Q: The target is Dirigent protein 3 from Arabidopsis thaliana: GKNGEDFARTINRKHLGLGKKEKLTHLRVYWHDIVTGRNPSSIRIQGPVAKYSSSSYFGSITMIDNALTLDVPINSTVVGQAQGMYVGAAQKEIGLLMAMNLAFKTGKYNGSTITILGRNTVMSKVREMPVVGGSGMFRFARGYVEARTKLFDMKTGDATVESNCYILHY

The starting binder is a nanobody: QGQLVESGGGLVQPGGSLRLSCADAGDLFSFSIMAWYRQAPGKERELVARISPQGDTYYADFVKGRFTISRDNAKSTLYLQMNSLKPEDTAMYYCARGLGQFAFFDYWGQGTRVTVSA

Where does it sit?

A: On a surface of strands and loops. The binder's CDR1 meets the target's Ser54 to Tyr57 loop, CDR2 lies against target Met154, and CDR3 reaches target Arg44, Tyr57 and a hydrophobic patch of Ile94, Leu96 and Val122. Numbering is sequential along each chain, not by an antibody scheme. The structures and binding effects described here, however plausible, are only predictions.

Q: What does the first step, R50T/G98V/Q101M, do?

A: In the binder, Arg50 hydrogen-bonds to the backbone of target Thr156, the Gly98 backbone bonds to target Tyr57, and Gln101 bonds to target Thr149 while resting on Phe152. Predicted binding is far weaker with these changes. No reliable pose emerges to show why, and the starting design remains the parent sequence.

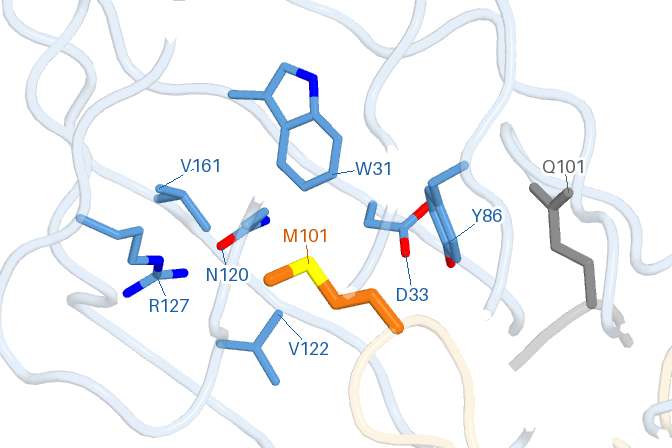
Q101M near target Trp31, Tyr86 and Val122, with the parent superimposed, the old side chain gray, the new one orange and target residues blue. These views use one predicted model apiece and draw its polar contacts as dashes; only those that persist from model to model count as bonds in the text.

Q: What about I51V/T57W/Q101W?

A: Binder Ile51 and Thr57 only graze target Met154, and Gln101 lies against target Thr149 and Phe152. Predicted binding is essentially unchanged, so the parent sequence stays. The new CDR2 residues remain peripheral. Trp101 reaches target Ile94, Leu96 and Val122, while binder Phe102 trades target Val122 for Trp31, so gains and losses may cancel.

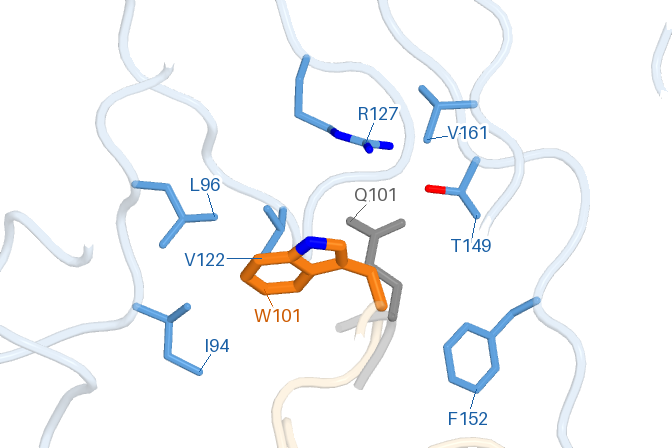
Q101W with target Ile94, Leu96, Val122, Thr149 and Phe152.

Q: And D56Q/Q101Y?

A: Binder Asp56 rests on target Met154, and Gln101 has its bond to target Thr149. This step probably weakens predicted binding and is not kept. Gln56 still meets target Met154, and Tyr101 bonds to target Asn120 and touches Val122. Some contacts form elsewhere, but binder Leu99, Phe102 and Ala103 lose links to target Tyr57, Val122 and Gly157, respectively, which may outweigh them.

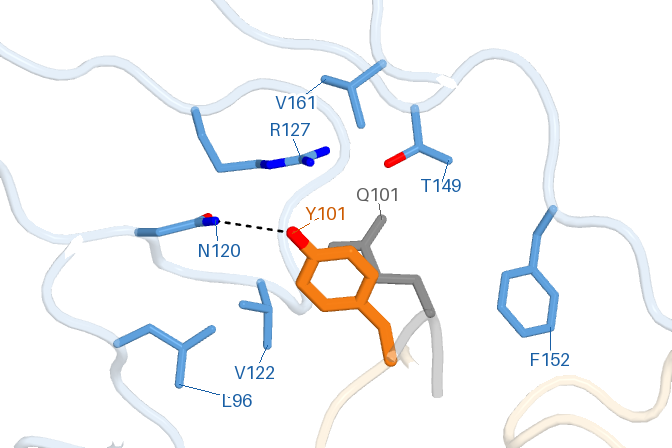
Q101Y with target Asn120, Val122 and Thr149.

Q: How does S52F/F104N fare?

A: Binder Ser52 touches target Met154, and Phe104 lies across target Val35, Ser42, Ile43, Arg44 and Thr62. Binding is predicted to be much weaker, with no dependable pose, and the pair is dropped. Asparagine may cover that surface poorly, or phenylalanine may crowd CDR2.

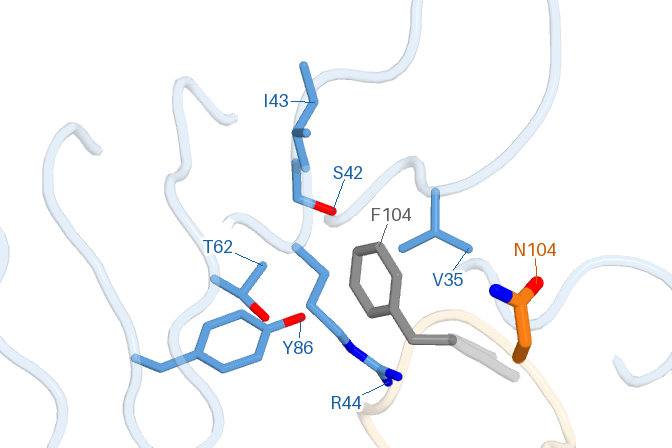
F104N with target Val35, Ser42, Ile43 and Arg44.

Q: What happens with L28I/Q101Y?

A: Leu28, in CDR1, sits against target Ser54 through Tyr57 and Ile94, and Gln101 still meets target Thr149 and Phe152. Predicted binding is stronger, and this becomes the parent sequence. Ile28 keeps those neighbors except Ser54, Tyr101 only brushes target Val122, Phe152, Gly157 and Ala159, and binder Phe102 gains target Trp31. The contacts do not clearly explain the gain, and neither change can take sole credit.

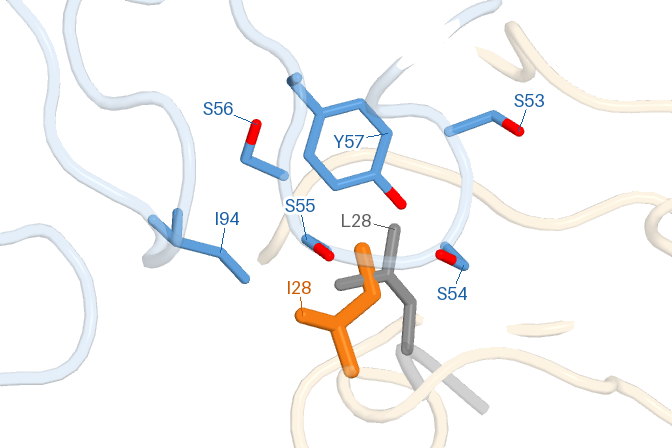
L28I with target Ser53 through Tyr57 and Ile94.

Q: What does G100P do to this parent?

A: Gly100, in CDR3, has no lasting contact with the target. Proline gives weaker predicted binding and is not retained. It touches target Phe152, but the pose shifts. Despite new contacts with target Ser54 and Ser55, binder Gly98 loses its bond to target Tyr57, and binder Asp56 and Phe102 leave target Met154 and Trp31. Proline restricts the backbone, perhaps in a way that conflicts with its present neighbors.

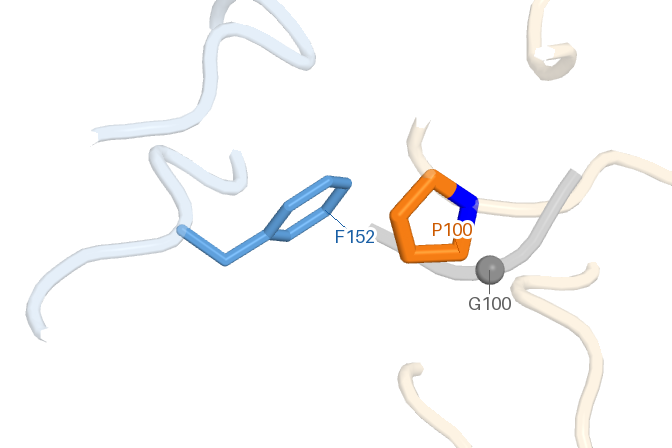
G100P beside target Phe152, with the parent superimposed.

Q: And D106L?

A: Binder Asp106 forms a salt bridge with target Arg44 and touches Pro48 and Tyr57 there. This change alone makes predicted binding far weaker, so aspartate stays. There is no trustworthy pose to inspect, but leucine cannot pair with arginine's positive charge, which is the likely cost.

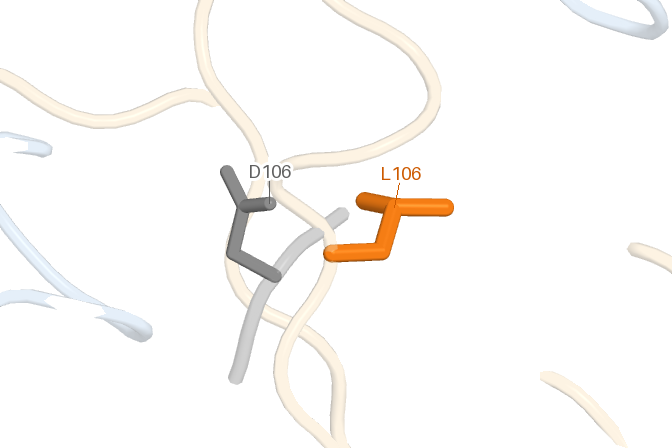
D106L with the parent superimposed and no target residue near enough to draw.

Q: What comes of G100P/A103T?

A: Binder Gly100 has no steady partner, and Ala103 sits against target Gly157. Much weaker binding is predicted, and neither change is kept. The binder cannot be placed with confidence. A branched threonine may be too bulky here, adding to the cost of proline in this parent.

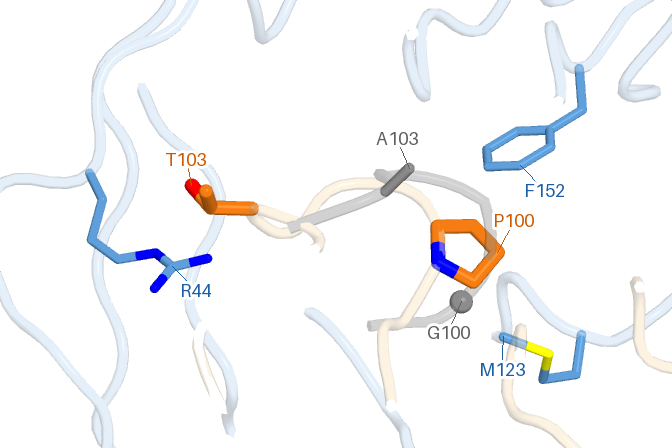
G100P/A103T with target Arg44, Met123 and Phe152, and the parent superimposed.

Q: How about G98V/L99E?

A: The backbone of binder Gly98 bonds to target Tyr57, and Leu99 lies on target Tyr57 and Ile94. Predicted binding becomes far weaker, no clear pose forms, and the parent sequence stands. Glutamate would bring a charge to a hydrophobic surface, and valine may distort a turn that needs glycine. Both steps containing G98V fare badly, though neither isolates it.

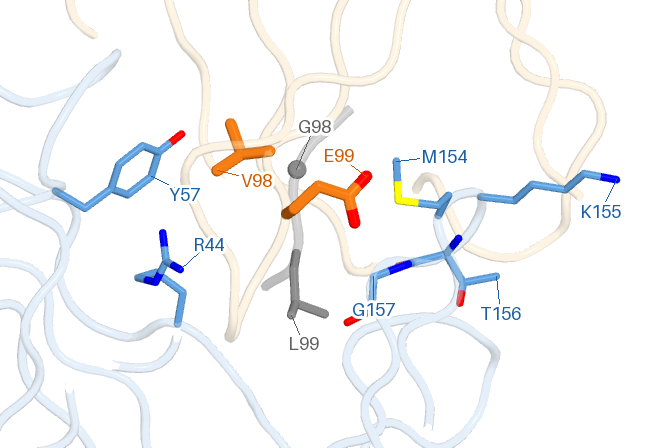
G98V/L99E with target Arg44, Tyr57 and Met154, and the parent superimposed.

Q: What follows from A103M/D106M/Y107I?

A: Binder Ala103 meets target Gly157, and Asp106 pairs with target Arg44. Binder Tyr107 rests on target Pro48, Ser53 and Tyr57 and bonds to the Ser56 backbone. The result is far weaker predicted binding, so the set is discarded. The pose is uncertain, but losing the salt bridge could suffice, given D106L.

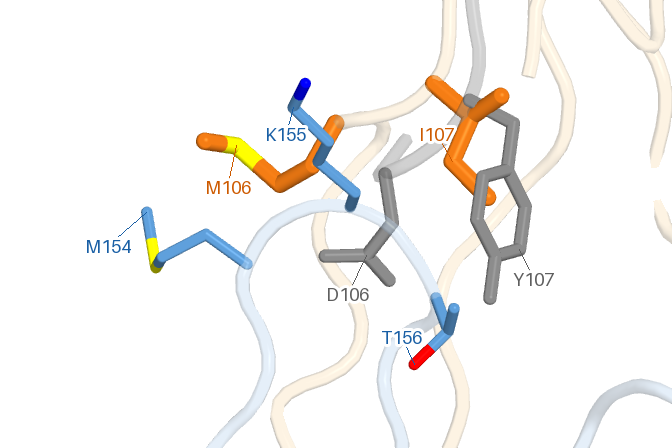
D106M/Y107I with target Met154, Lys155 and Thr156, and the parent superimposed.

Q: And S52F/Q54F/F104N?

A: Binder Ser52 touches target Met154, Gln54 has no consistent contact, and Phe104 covers the target's Val35 and Ser42 to Arg44 strand. Predicted binding is much weaker, without a credible pose, and nothing carries forward. Adding Q54F does not rescue the earlier pair, whose problem presumably persists.

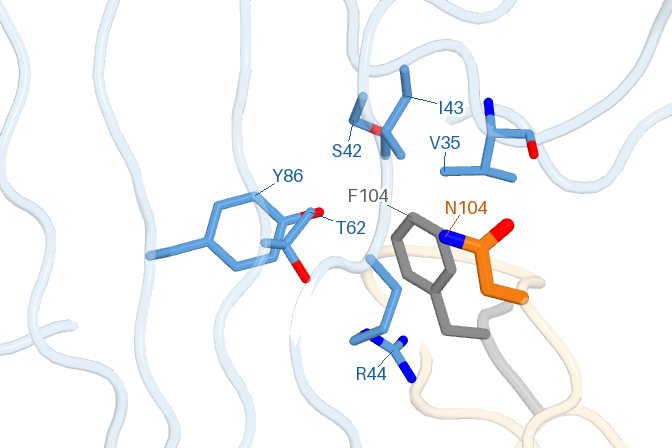
F104N with target Val35, Ile43, Arg44 and Thr62.

Q: What does F31D/F102G/F104Y do?

A: Binder Phe31 touches target Met123. Phe102 contacts target Trp31, Asp33, Tyr86, Leu96 and Val122, and Phe104 covers the target surface around Val35 and Ile43. Predicted binding is slightly stronger, making this the parent sequence. Asp31 keeps target Met123, Gly102 skims target Asp33 and Val35, and Tyr104 rests on that same valine. Binder Tyr101 gains target Trp31 and Val161, perhaps using space the Phe102 ring vacates, although the changes' separate contributions are unknown.

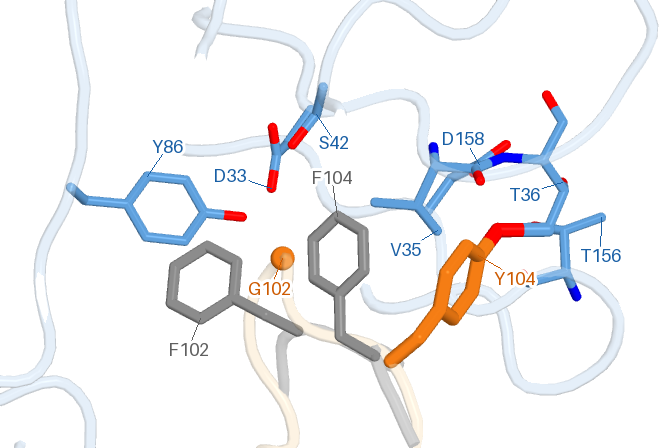
F102G/F104Y with target Asp33, Val35, Ser42 and Tyr86.

Q: What does G100P do to this parent?

A: Binder Gly100 now lightly touches target Phe152. Binding is predicted to be stronger, and proline joins the parent sequence. Pro100 settles on target Ile94, Val122 and Met123. Binder Leu99 moves from target Ile94 to Leu96, Tyr101 trades target Trp31 and Val161 for Phe152, and binder Arg97 gains a bond to target Tyr57. Only F31D/F102G/F104Y separates this from the earlier lone G100P. Plausibly, Gly102 gives the loop room or flexibility to seat the proline.

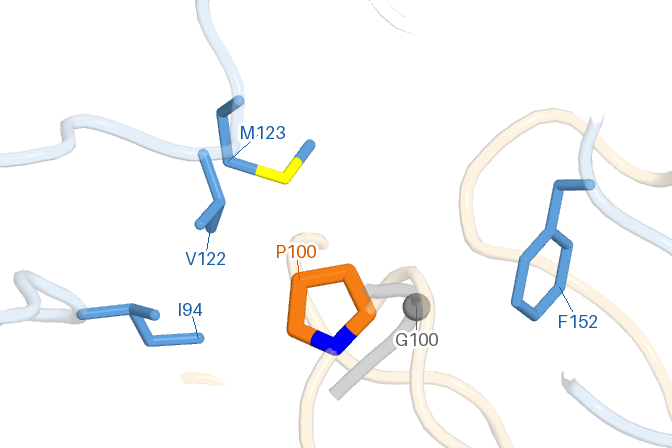
G100P with target Ile94, Val122, Met123 and Phe152.

Q: And I28L/L99F?

A: Binder Ile28 lies against target Ser55 through Tyr57 and Ile94, and Leu99 against target Tyr57 and Leu96. Predicted binding comes out slightly weaker, so the parent sequence holds. Leu28 regains target Ser54 and Phe99 adds target Ile94 and Val122, but binder Ile33 and Arg50 leave target Met154, and binder Pro53 leaves target Met123. A larger ring may improve local packing at the expense of that neighboring surface.

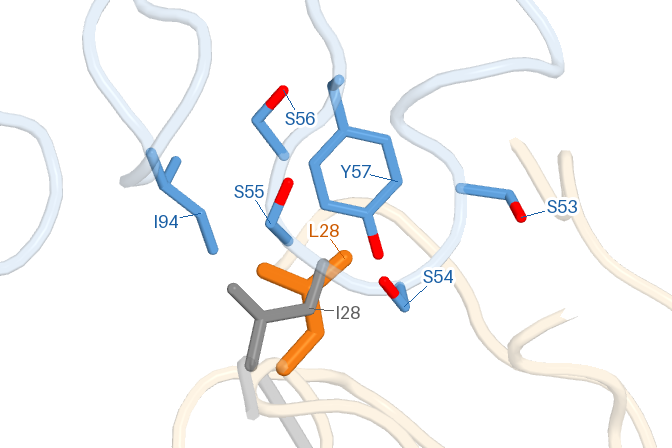
I28L with target Ser53 through Tyr57 and Ile94.

Q: Which design is best overall?

A: The one carrying L28I/F31D/G100P/Q101Y/F102G/F104Y: QGQLVESGGGLVQPGGSLRLSCADAGDIFSDSIMAWYRQAPGKERELVARISPQGDTYYADFVKGRFTISRDNAKSTLYLQMNSLKPEDTAMYYCARGLPYGAYFDYWGQGTRVTVSA

Its predicted binding is far stronger than the starting design's, and its interface is modelled with moderate confidence.

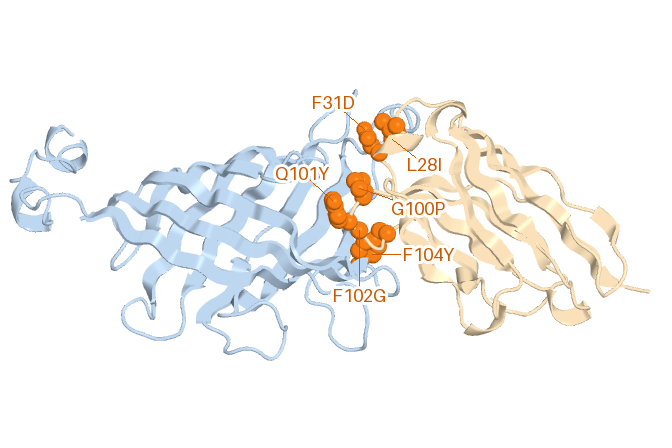
The whole final complex, with the target pale blue, the binder pale orange and side chains that differ from the start as orange spheres.

Q: What does this target want from a binder?

A: The predictions favor aspartate at binder position 106, opposite target Arg44. They also favor an aromatic ring at 104, where the final tyrosine covers target Val35, Ile43 and Arg44 and bonds to the backbone of Ser42 and Arg44. Binder Ile28, Gly98, Leu99 and Tyr107 surround target Tyr57, while CDR2 holds target Met154. The target's hydrophobic patch suits Leu99, Pro100 and Tyr101, but proline helps only in the parent containing Asp31, Gly102 and Tyr104.

The predictions argue against a hydrophobic replacement for binder Asp106. Less certainly, because these changes come in groups, they disfavor asparagine at 104, a negative charge at 99, and added bulk at 52, 98 or 103.